Nanobody design against a DUF469 domain-containing protein

The target, a DUF469 domain-containing protein from Cytophagales: MKDDKEILFRIEFTRKLTEAEQDVAIDSFIDLLETNGLLWGGGGGLTYIMGGLSHKNDDFFNETKVKNLLLRWVNQTPLAASIDFNIDFSD

The starting nanobody, numbered sequentially rather than by an antibody scheme: QVQLVESGGGLVQAGDSLTLSCAASGRTSSIAYLGWFRQHPGKEREFVASINVDDDSTYYADSVKGRFTISRDDVKNMVYLQMNSLKPEDTAVYYCAALAYSDSGGTSRVKYYWGQGTQVTVSS

Here is the predicted structure of the unmutated complex.
Amino acid sequence: MKDDKEILFRIEFTRKLTEAEQDVAIDSFIDLLETNGLLWGGGGGLTYIMGGLSHKNDDFFNETKVKNLLLRWVNQTPLAASIDFNIDFSD
Amino acid sequence: QVQLVESGGGLVQAGDSLTLSCAASGRTSSIAYLGWFRQHPGKEREFVASINVDDDSTYYADSVKGRFTISRDDVKNMVYLQMNSLKPEDTAVYYCAALAYSDSGGTSRVKYYWGQGTQVTVSS
Repeated sequence: MKDDKEILFRIEFTRKLTEAEQDVAIDSFIDLLETNGLLWGGGGGLTYIMGGLSHKNDDFFNETKVKNLLLRWVNQTPLAASIDFNIDFSD
Repeated sequence: QVQLVESGGGLVQAGDSLTLSCAASGRTSSIAYLGWFRQHPGKEREFVASINVDDDSTYYADSVKGRFTISRDDVKNMVYLQMNSLKPEDTAVYYCAALAYSDSGGTSRVKYYWGQGTQVTVSS
């Protein structure tokens, strides 16, 4: 039986970012994660970020809350264009 | 999947007020946020205001806080931007935007849909 508490995601940027723009976006994203106790396994490039998000304590993981946090981040990050919640890399 | 049509732009004087309207149609139940961006000449599009359709929480760029108010009418699928105390710096093309699910199941892919834009010009 699989008991993974994780959400998979991919965020596309509006265009290829400069390295400075990417640094700002990634810092903002990591700040969101740290504030909410989330762990990120993944990476990105100048056109996207992606991976899996879990919580430091599995008992506190809430998929709906994490999706809403990501949607809010996209809404408030002008260089972010879209997010895909790719729900099944864990198999 | 979501279509957006802006209206209400025009030429006004500094200090005037103006209301922008945006009609949303199509798969409007898929919308998570409605909002406004603007584009100054020669610059990239920048965020102005947004509203979460589930709880009506609102967000504003620092440059417009206290002067602009976003609101919506969920029955008519309309979003409004009330712009007060307009300044020449507010001159831009204003775009209505919807952050909405784009997949047929409405559960995994979310992207922006954009209106055509409406010009706001604030003189002297």

All structures and outcomes below are computed predictions, plausible but not verified by measurement.

1. Binder S50, in CDR2, hydrogen-bonds to N75 on a target helix. What does S50->K do? Predicted affinity decreases sharply, and the starting nanobody remains the parent sequence. The design has no reliable bound position, so its contacts cannot be read. A long, charged lysine probably does not fit where a small hydroxyl meets N75.

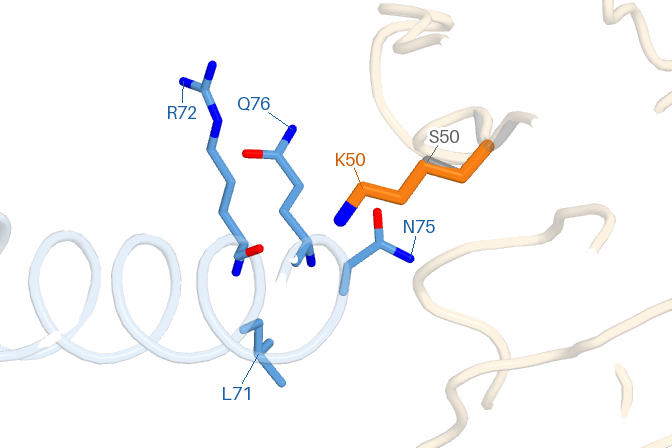
S50->K laid onto the parent's pose, with the old side chain in gray, the new one in orange and target L71, R72, N75 and Q76 in blue. Each close-up shows one of several predicted models, with close polar atoms joined by dashes; the text follows the consensus of the predictions, so the two can differ.

2. What follows from Y112->L, at a CDR3 tyrosine that rests against target A81? The modelled interface deteriorates, and the change is dropped. L112 forms a backbone hydrogen bond with A81. Binder L99 trades target V74 for L71, binder K111 meets target S82, and binder Y59 leaves target Q76. These adjustments apparently do not repay the loss of the larger, polar-tipped side chain.

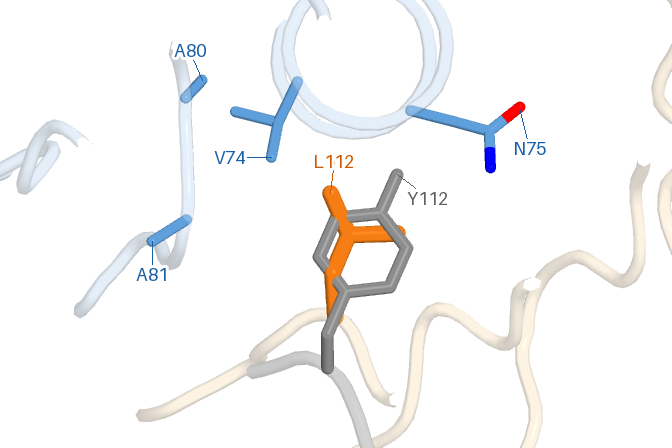
Y112->L beside target V74, N75, A80 and A81.

3. In CDR3, binder S108 pairs its backbone with that of F85 on a target strand. How does S108->L fare? Predicted affinity increases, and this design becomes the parent sequence. Leucine keeps the backbone hydrogen bond and also lies against F85. The likely benefit is nonpolar contact with the phenylalanine, which serine is too small and polar to offer.

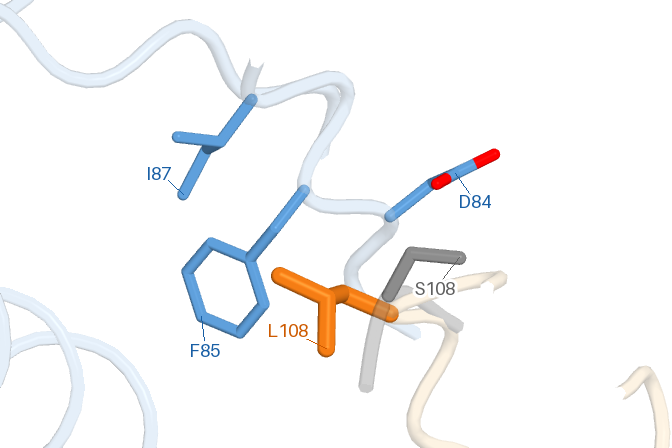
S108->L with target D84, F85 and I87.

4. Binder Y33, in CDR1, lies against L71, R72 and N75 of the target helix. What happens when Y33->F removes its hydroxyl? The result is a predicted loss, so tyrosine stays. Phenylalanine touches the same residues, and the contacts therefore do not explain the difference, although it suggests that the hydroxyl contributes something.

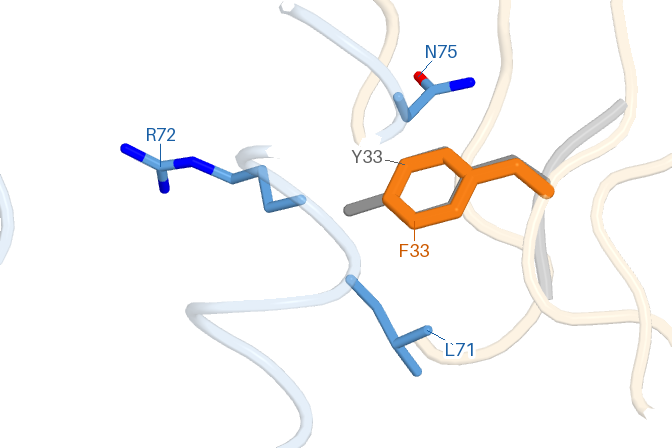
Y33->F facing target L71, R72 and N75.

5. In the current parent sequence, binder Y112 hydrogen-bonds to target N75. What is the effect of Y112->I? The modelled interface deteriorates greatly, and the design is set aside. Isoleucine touches target A80, but its side chain cannot form a hydrogen bond. Binder F47 gains contact with target Q76, while binder E44 loses its salt bridge to target R15. Together with the leucine result, this suggests that position 112 needs reach and a polar end.

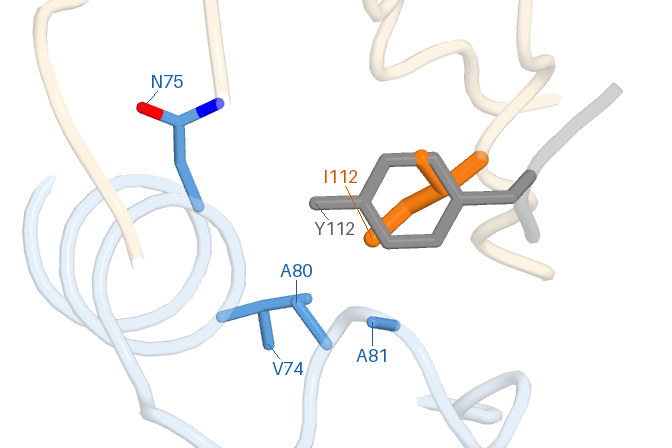
Y112->I near target V74, N75, A80 and A81.

6. Binder S50 bonds to target N75, while Y101 in CDR3 only grazes target L71. What comes of S50->T + Y101->I? There is a large predicted loss, and neither change is kept. No dependable complex emerges. Threonine retains a hydroxyl, but its extra methyl may crowd the helix; alternatively, isoleucine may disturb CDR3. The paired changes leave the cause open.

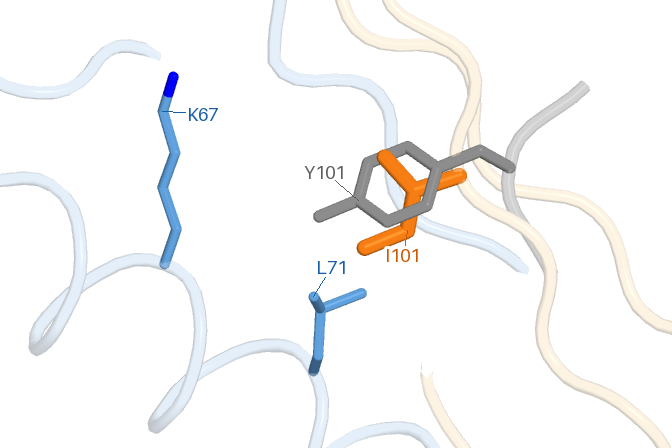
Y101->I with target K67 and L71.

7. What does K111->E + Y112->R do in CDR3, where K111 brushes target A81 and S82, and Y112 bonds to target N75? The modelled interface improves, and both changes enter the parent sequence. R112 hydrogen-bonds to the backbone of target V74, N75, T77 and A80, rests against N75, and pairs its own backbone with A81. In the binder framework, F37 meets target P78 and F47 meets target Q76, which binder Y59 releases. Arginine plausibly suits the exposed carbonyl oxygens where the helix ends and turns into a loop. E111 remains peripheral, but its share of the result cannot be separated from that of R112.

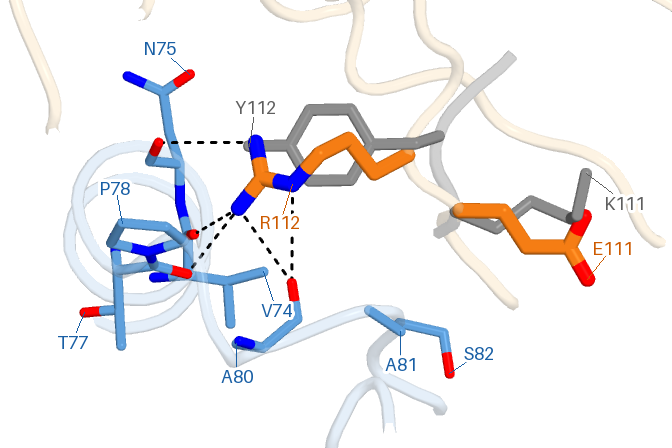
K111->E + Y112->R with target V74, N75, T77, A80, A81 and S82.

8. Binder V110, in CDR3, touches target L71 and I83 and shares a backbone hydrogen bond with I83. What happens with the smaller side chain of V110->A? Predicted affinity increases, and alanine is carried forward. The backbone bond survives, while valine's packing disappears. Binder R112 now also presses against target A81, and binder R109 loses a hydrogen bond to target S82. Less bulk may let CDR3 settle more comfortably along the target strand, even at the cost of some contacts.

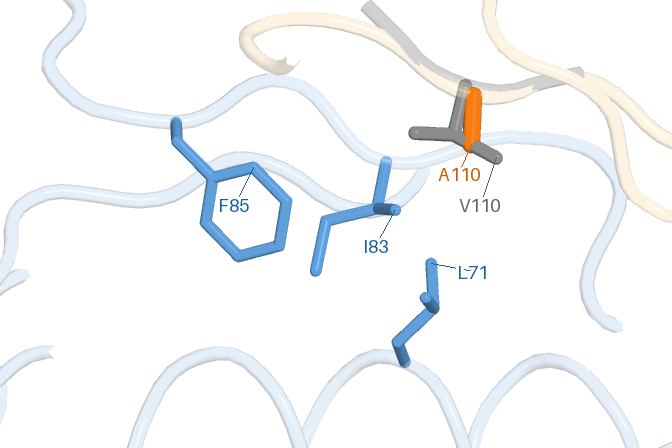
V110->A beside target L71, I83 and F85.

9. Binder A110 pairs with target I83, and binder R112 bonds to the target backbone around the end of the helix. How does A110->T + R112->M compare with the parent sequence? It gives a large predicted loss and is discarded. The nanobody can no longer be placed with confidence. Methionine is long but lacks arginine's hydrogen-bond donors, a likely cost, though the branched threonine may contribute too.

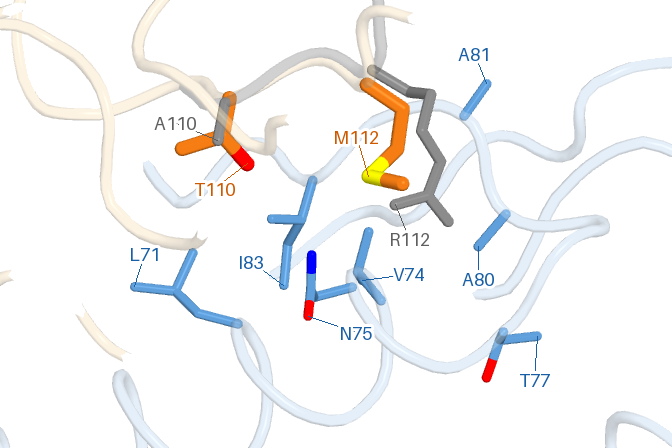
A110->T + R112->M among target L71, V74, N75, T77, A80, A81 and I83.

10. What if Y33->L replaces the binder ring that covers target L71, R72 and N75? Predicted affinity decreases, and the parent sequence stands. Leucine holds on to L71 and N75 but misses R72. Elsewhere, binder L108 makes side-chain contact with target F85, and binder R109 regains its bond to target S82. A shorter, branched side chain seems to cover the helix less well than tyrosine.

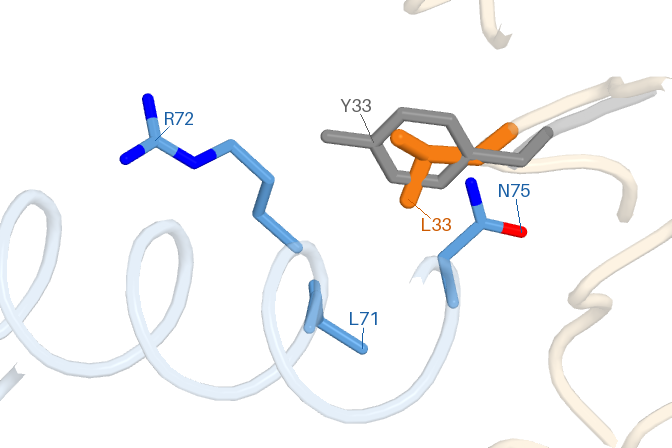
Y33->L with target L71, R72 and N75.

11. Binder G106, in CDR3, has no lasting contact with the target. What does G106->S bring? Predicted affinity is about the same, and glycine is retained. Serine makes no steady contact either, so this part of the loop probably has room for a small side chain but nothing for it to engage.

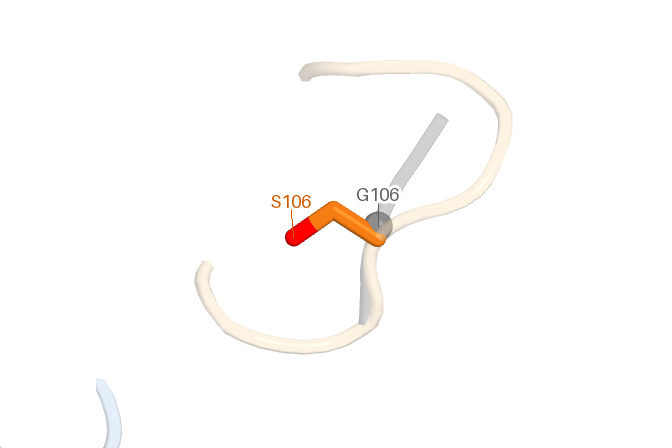
G106->S, with no target residue near enough to draw.

12. How does V53->T, which puts a hydroxyl on a CDR2 residue lying outside the interface, affect the design? The modelled interface is essentially unchanged, and the parent sequence keeps valine. Threonine also stays clear of the target, and its similar shape presumably leaves the loop undisturbed.

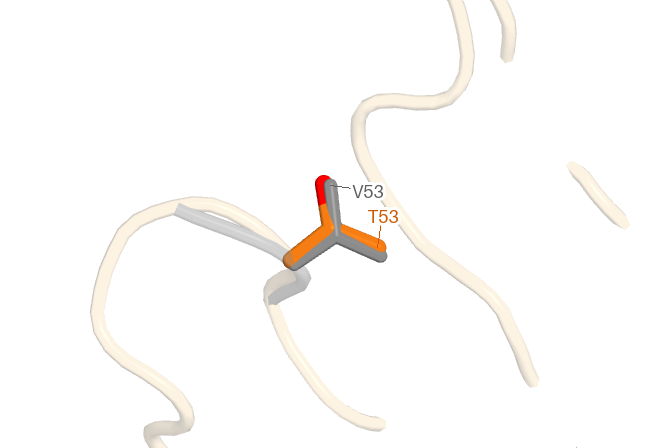
V53->T, with no target residue in drawing range.

13. Y33->M sets a flexible chain where the binder's tyrosine meets target L71, R72 and N75. What is the result? The modelled interface deteriorates, and the change is not adopted. Methionine keeps only N75. Binder L108 gains packing against target F85, while binder R112 loses its packing against target A81. As with leucine, hydrophobic character alone appears unable to stand in for tyrosine.

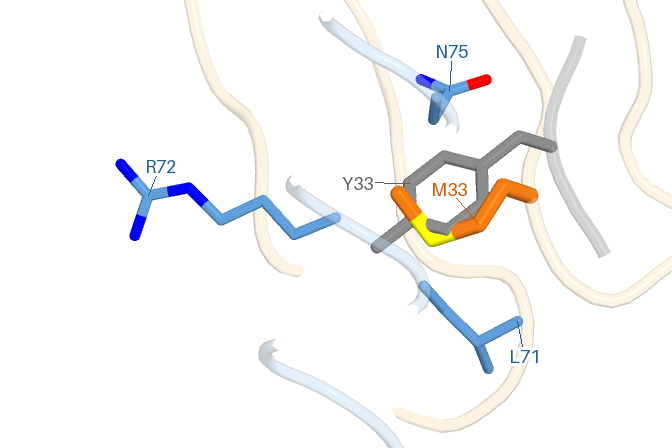
Y33->M beside target L71, R72 and N75.

14. What happens when S102->D adds a negative charge at a CDR3 position with no regular target partner? There is no clear predicted gain or loss, and serine stays. Aspartate finds no partner, although neighboring binder Y101 now leans on target L71. The charge probably lies too far from the target to matter.

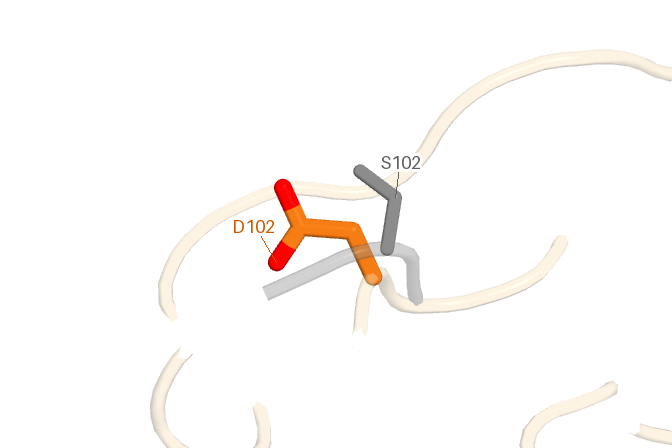
S102->D, with no target residue close enough to show.

15. Binder G105 is another CDR3 residue without a stable target contact. How does G105->S turn out? Predicted affinity holds roughly level, leaving the parent sequence as it is. Serine does not engage the target, and a new contact between binder L108 and target N86 makes no evident difference. The loop seems not to depend on glycine's flexibility here.

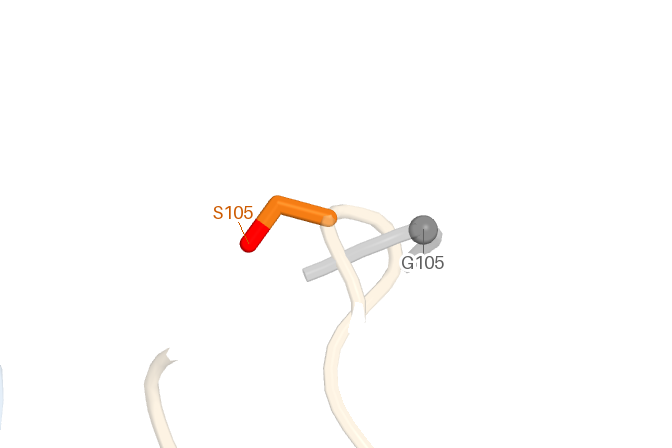
G105->S, without any target residue near enough to appear.

16. In CDR3, binder R109 lies against target D84 and forms a salt bridge with it. What does R109->N do? A predicted loss follows, so arginine is kept. Asparagine still touches D84, and binder F37 picks up target Q76, but the salt bridge is gone. The charge pairing is thus the likely source of arginine's advantage.

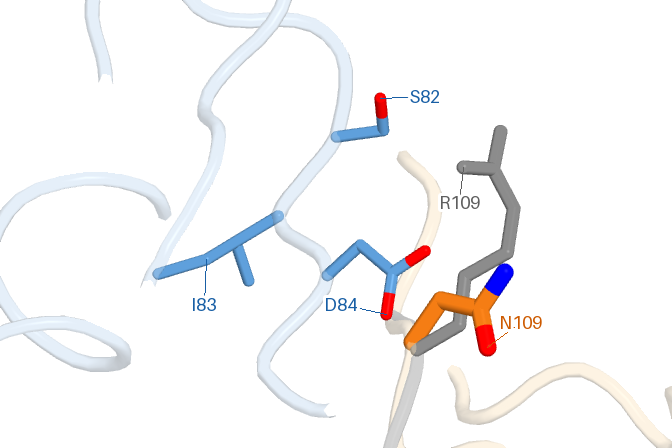
R109->N along target S82, I83 and D84.

17. Binder Y33 covers target L71, R72 and N75, and binder A110 pairs with target I83. What if Y33->D + A110->E makes both acidic? Predicted affinity decreases steeply, and both changes are dropped. No trustworthy binding arrangement is found. Either change could be responsible, since each would bring a charge near hydrophobic target residues, where shedding water is costly.

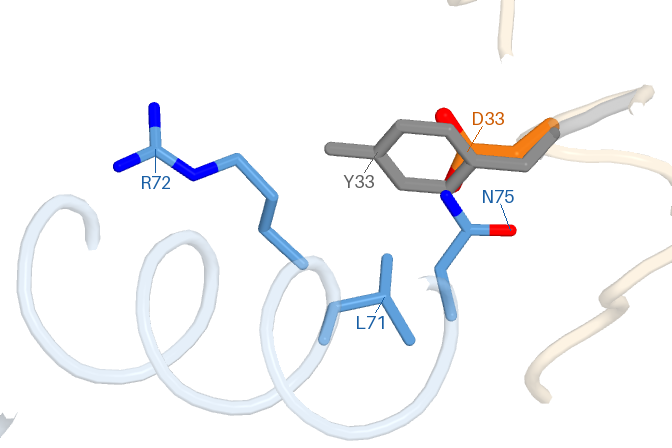
Y33->D laid onto the parent's pose, with target L71, R72 and N75.

18. What comes of Y33->F + R112->S, which alters the binder's ring on target L71, R72 and N75 and its arginine at the end of that helix? The predicted loss is large, and the parent sequence is retained. The bound position becomes uncertain. Y33->F alone gives a milder loss in design 4, on an earlier parent, so serine probably adds to the damage by being too short to reproduce arginine's hydrogen bonds.

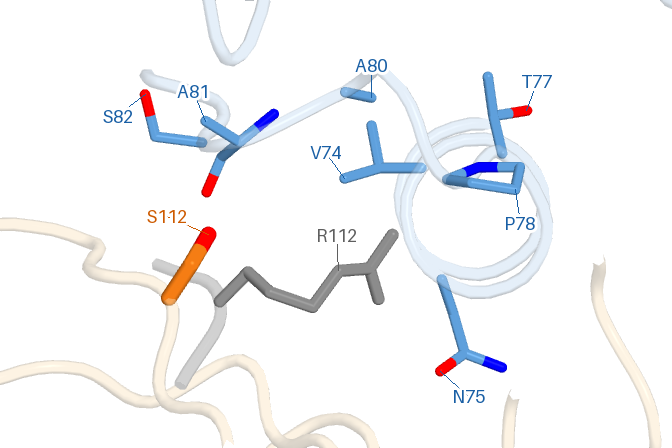
R112->S laid onto the parent's pose, with target V74, N75, T77, A80 and A81.

19. Binder Y33 and S50 both meet target N75, and Y33 also touches target L71 and R72. How does Y33->R + S50->P fare? The modelled interface deteriorates severely, and neither change is carried forward. R33 bonds to target N68 and touches L71 and N75, but not R72. P50 contacts target Q76 and lacks the bond to N75. Binder Y59 replaces binder F47 against Q76, and binder R109 bonds to target S82. Losing both tyrosine and the serine hydroxyl plausibly outweighs these additions, though the individual effects are unresolved.

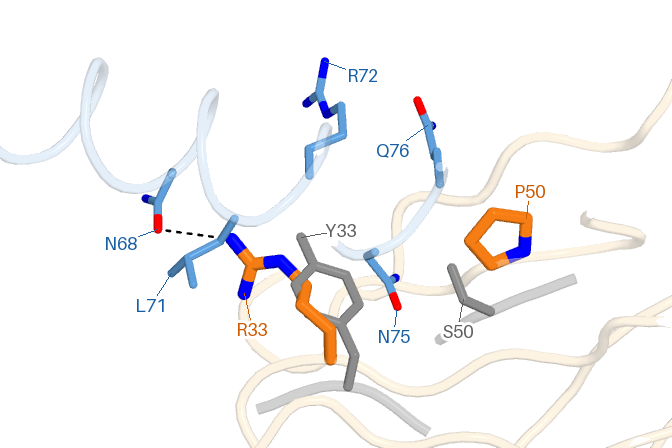
Y33->R + S50->P with target N68, L71, R72, N75 and Q76.

The best overall is design 8, which carries S108->L + V110->A + K111->E + Y112->R and shows a large predicted gain over the starting nanobody.

Its sequence: QVQLVESGGGLVQAGDSLTLSCAASGRTSSIAYLGWFRQHPGKEREFVASINVDDDSTYYADSVKGRFTISRDDVKNMVYLQMNSLKPEDTAVYYCAALAYSDSGGTLRAERYWGQGTQVTVSS

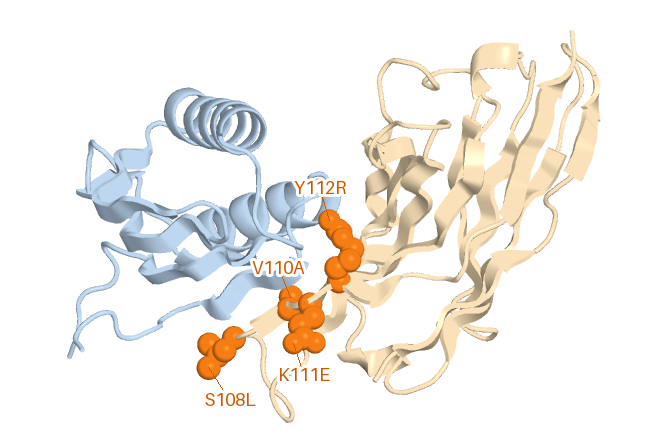
The final complex, with the target in pale blue, the binder in pale orange and the side chains that differ from the start as orange spheres.

The predictions favor a binder that engages the target's helix, the loop after it and the adjoining strand together. On the helix, they favor tyrosine at binder position 33, spanning target L71, R72 and N75, and a small serine at 50 to bond with N75. Binder Y59, L99 and F47 add contacts on the helix, and binder F37 meets target P78 in the loop, though no design tests alternatives to them. Where the helix ends, the preferred residue is arginine at binder 112, long enough to donate hydrogen bonds to the target backbone; its predicted gain comes in company with E111.

Along the strand, binder positions 108, 110 and 112 pair by their backbones with target F85, I83 and A81. The predictions favor a small alanine at 110, a positive charge at 109 opposite target D84, and leucine over serine at 108, although its side-chain contact with F85 comes and goes between models.

They disfavor replacing binder Y33, even with phenylalanine, placing lysine at 50, neutralizing 109, or putting leucine or isoleucine at 112. Threonine or proline at 50, threonine or glutamate at 110, and methionine or serine at 112 also accompany large predicted losses, but appear only in paired changes. The modest changes at binder 53, 102, 105 and 106, away from the target, leave predicted affinity about where it is.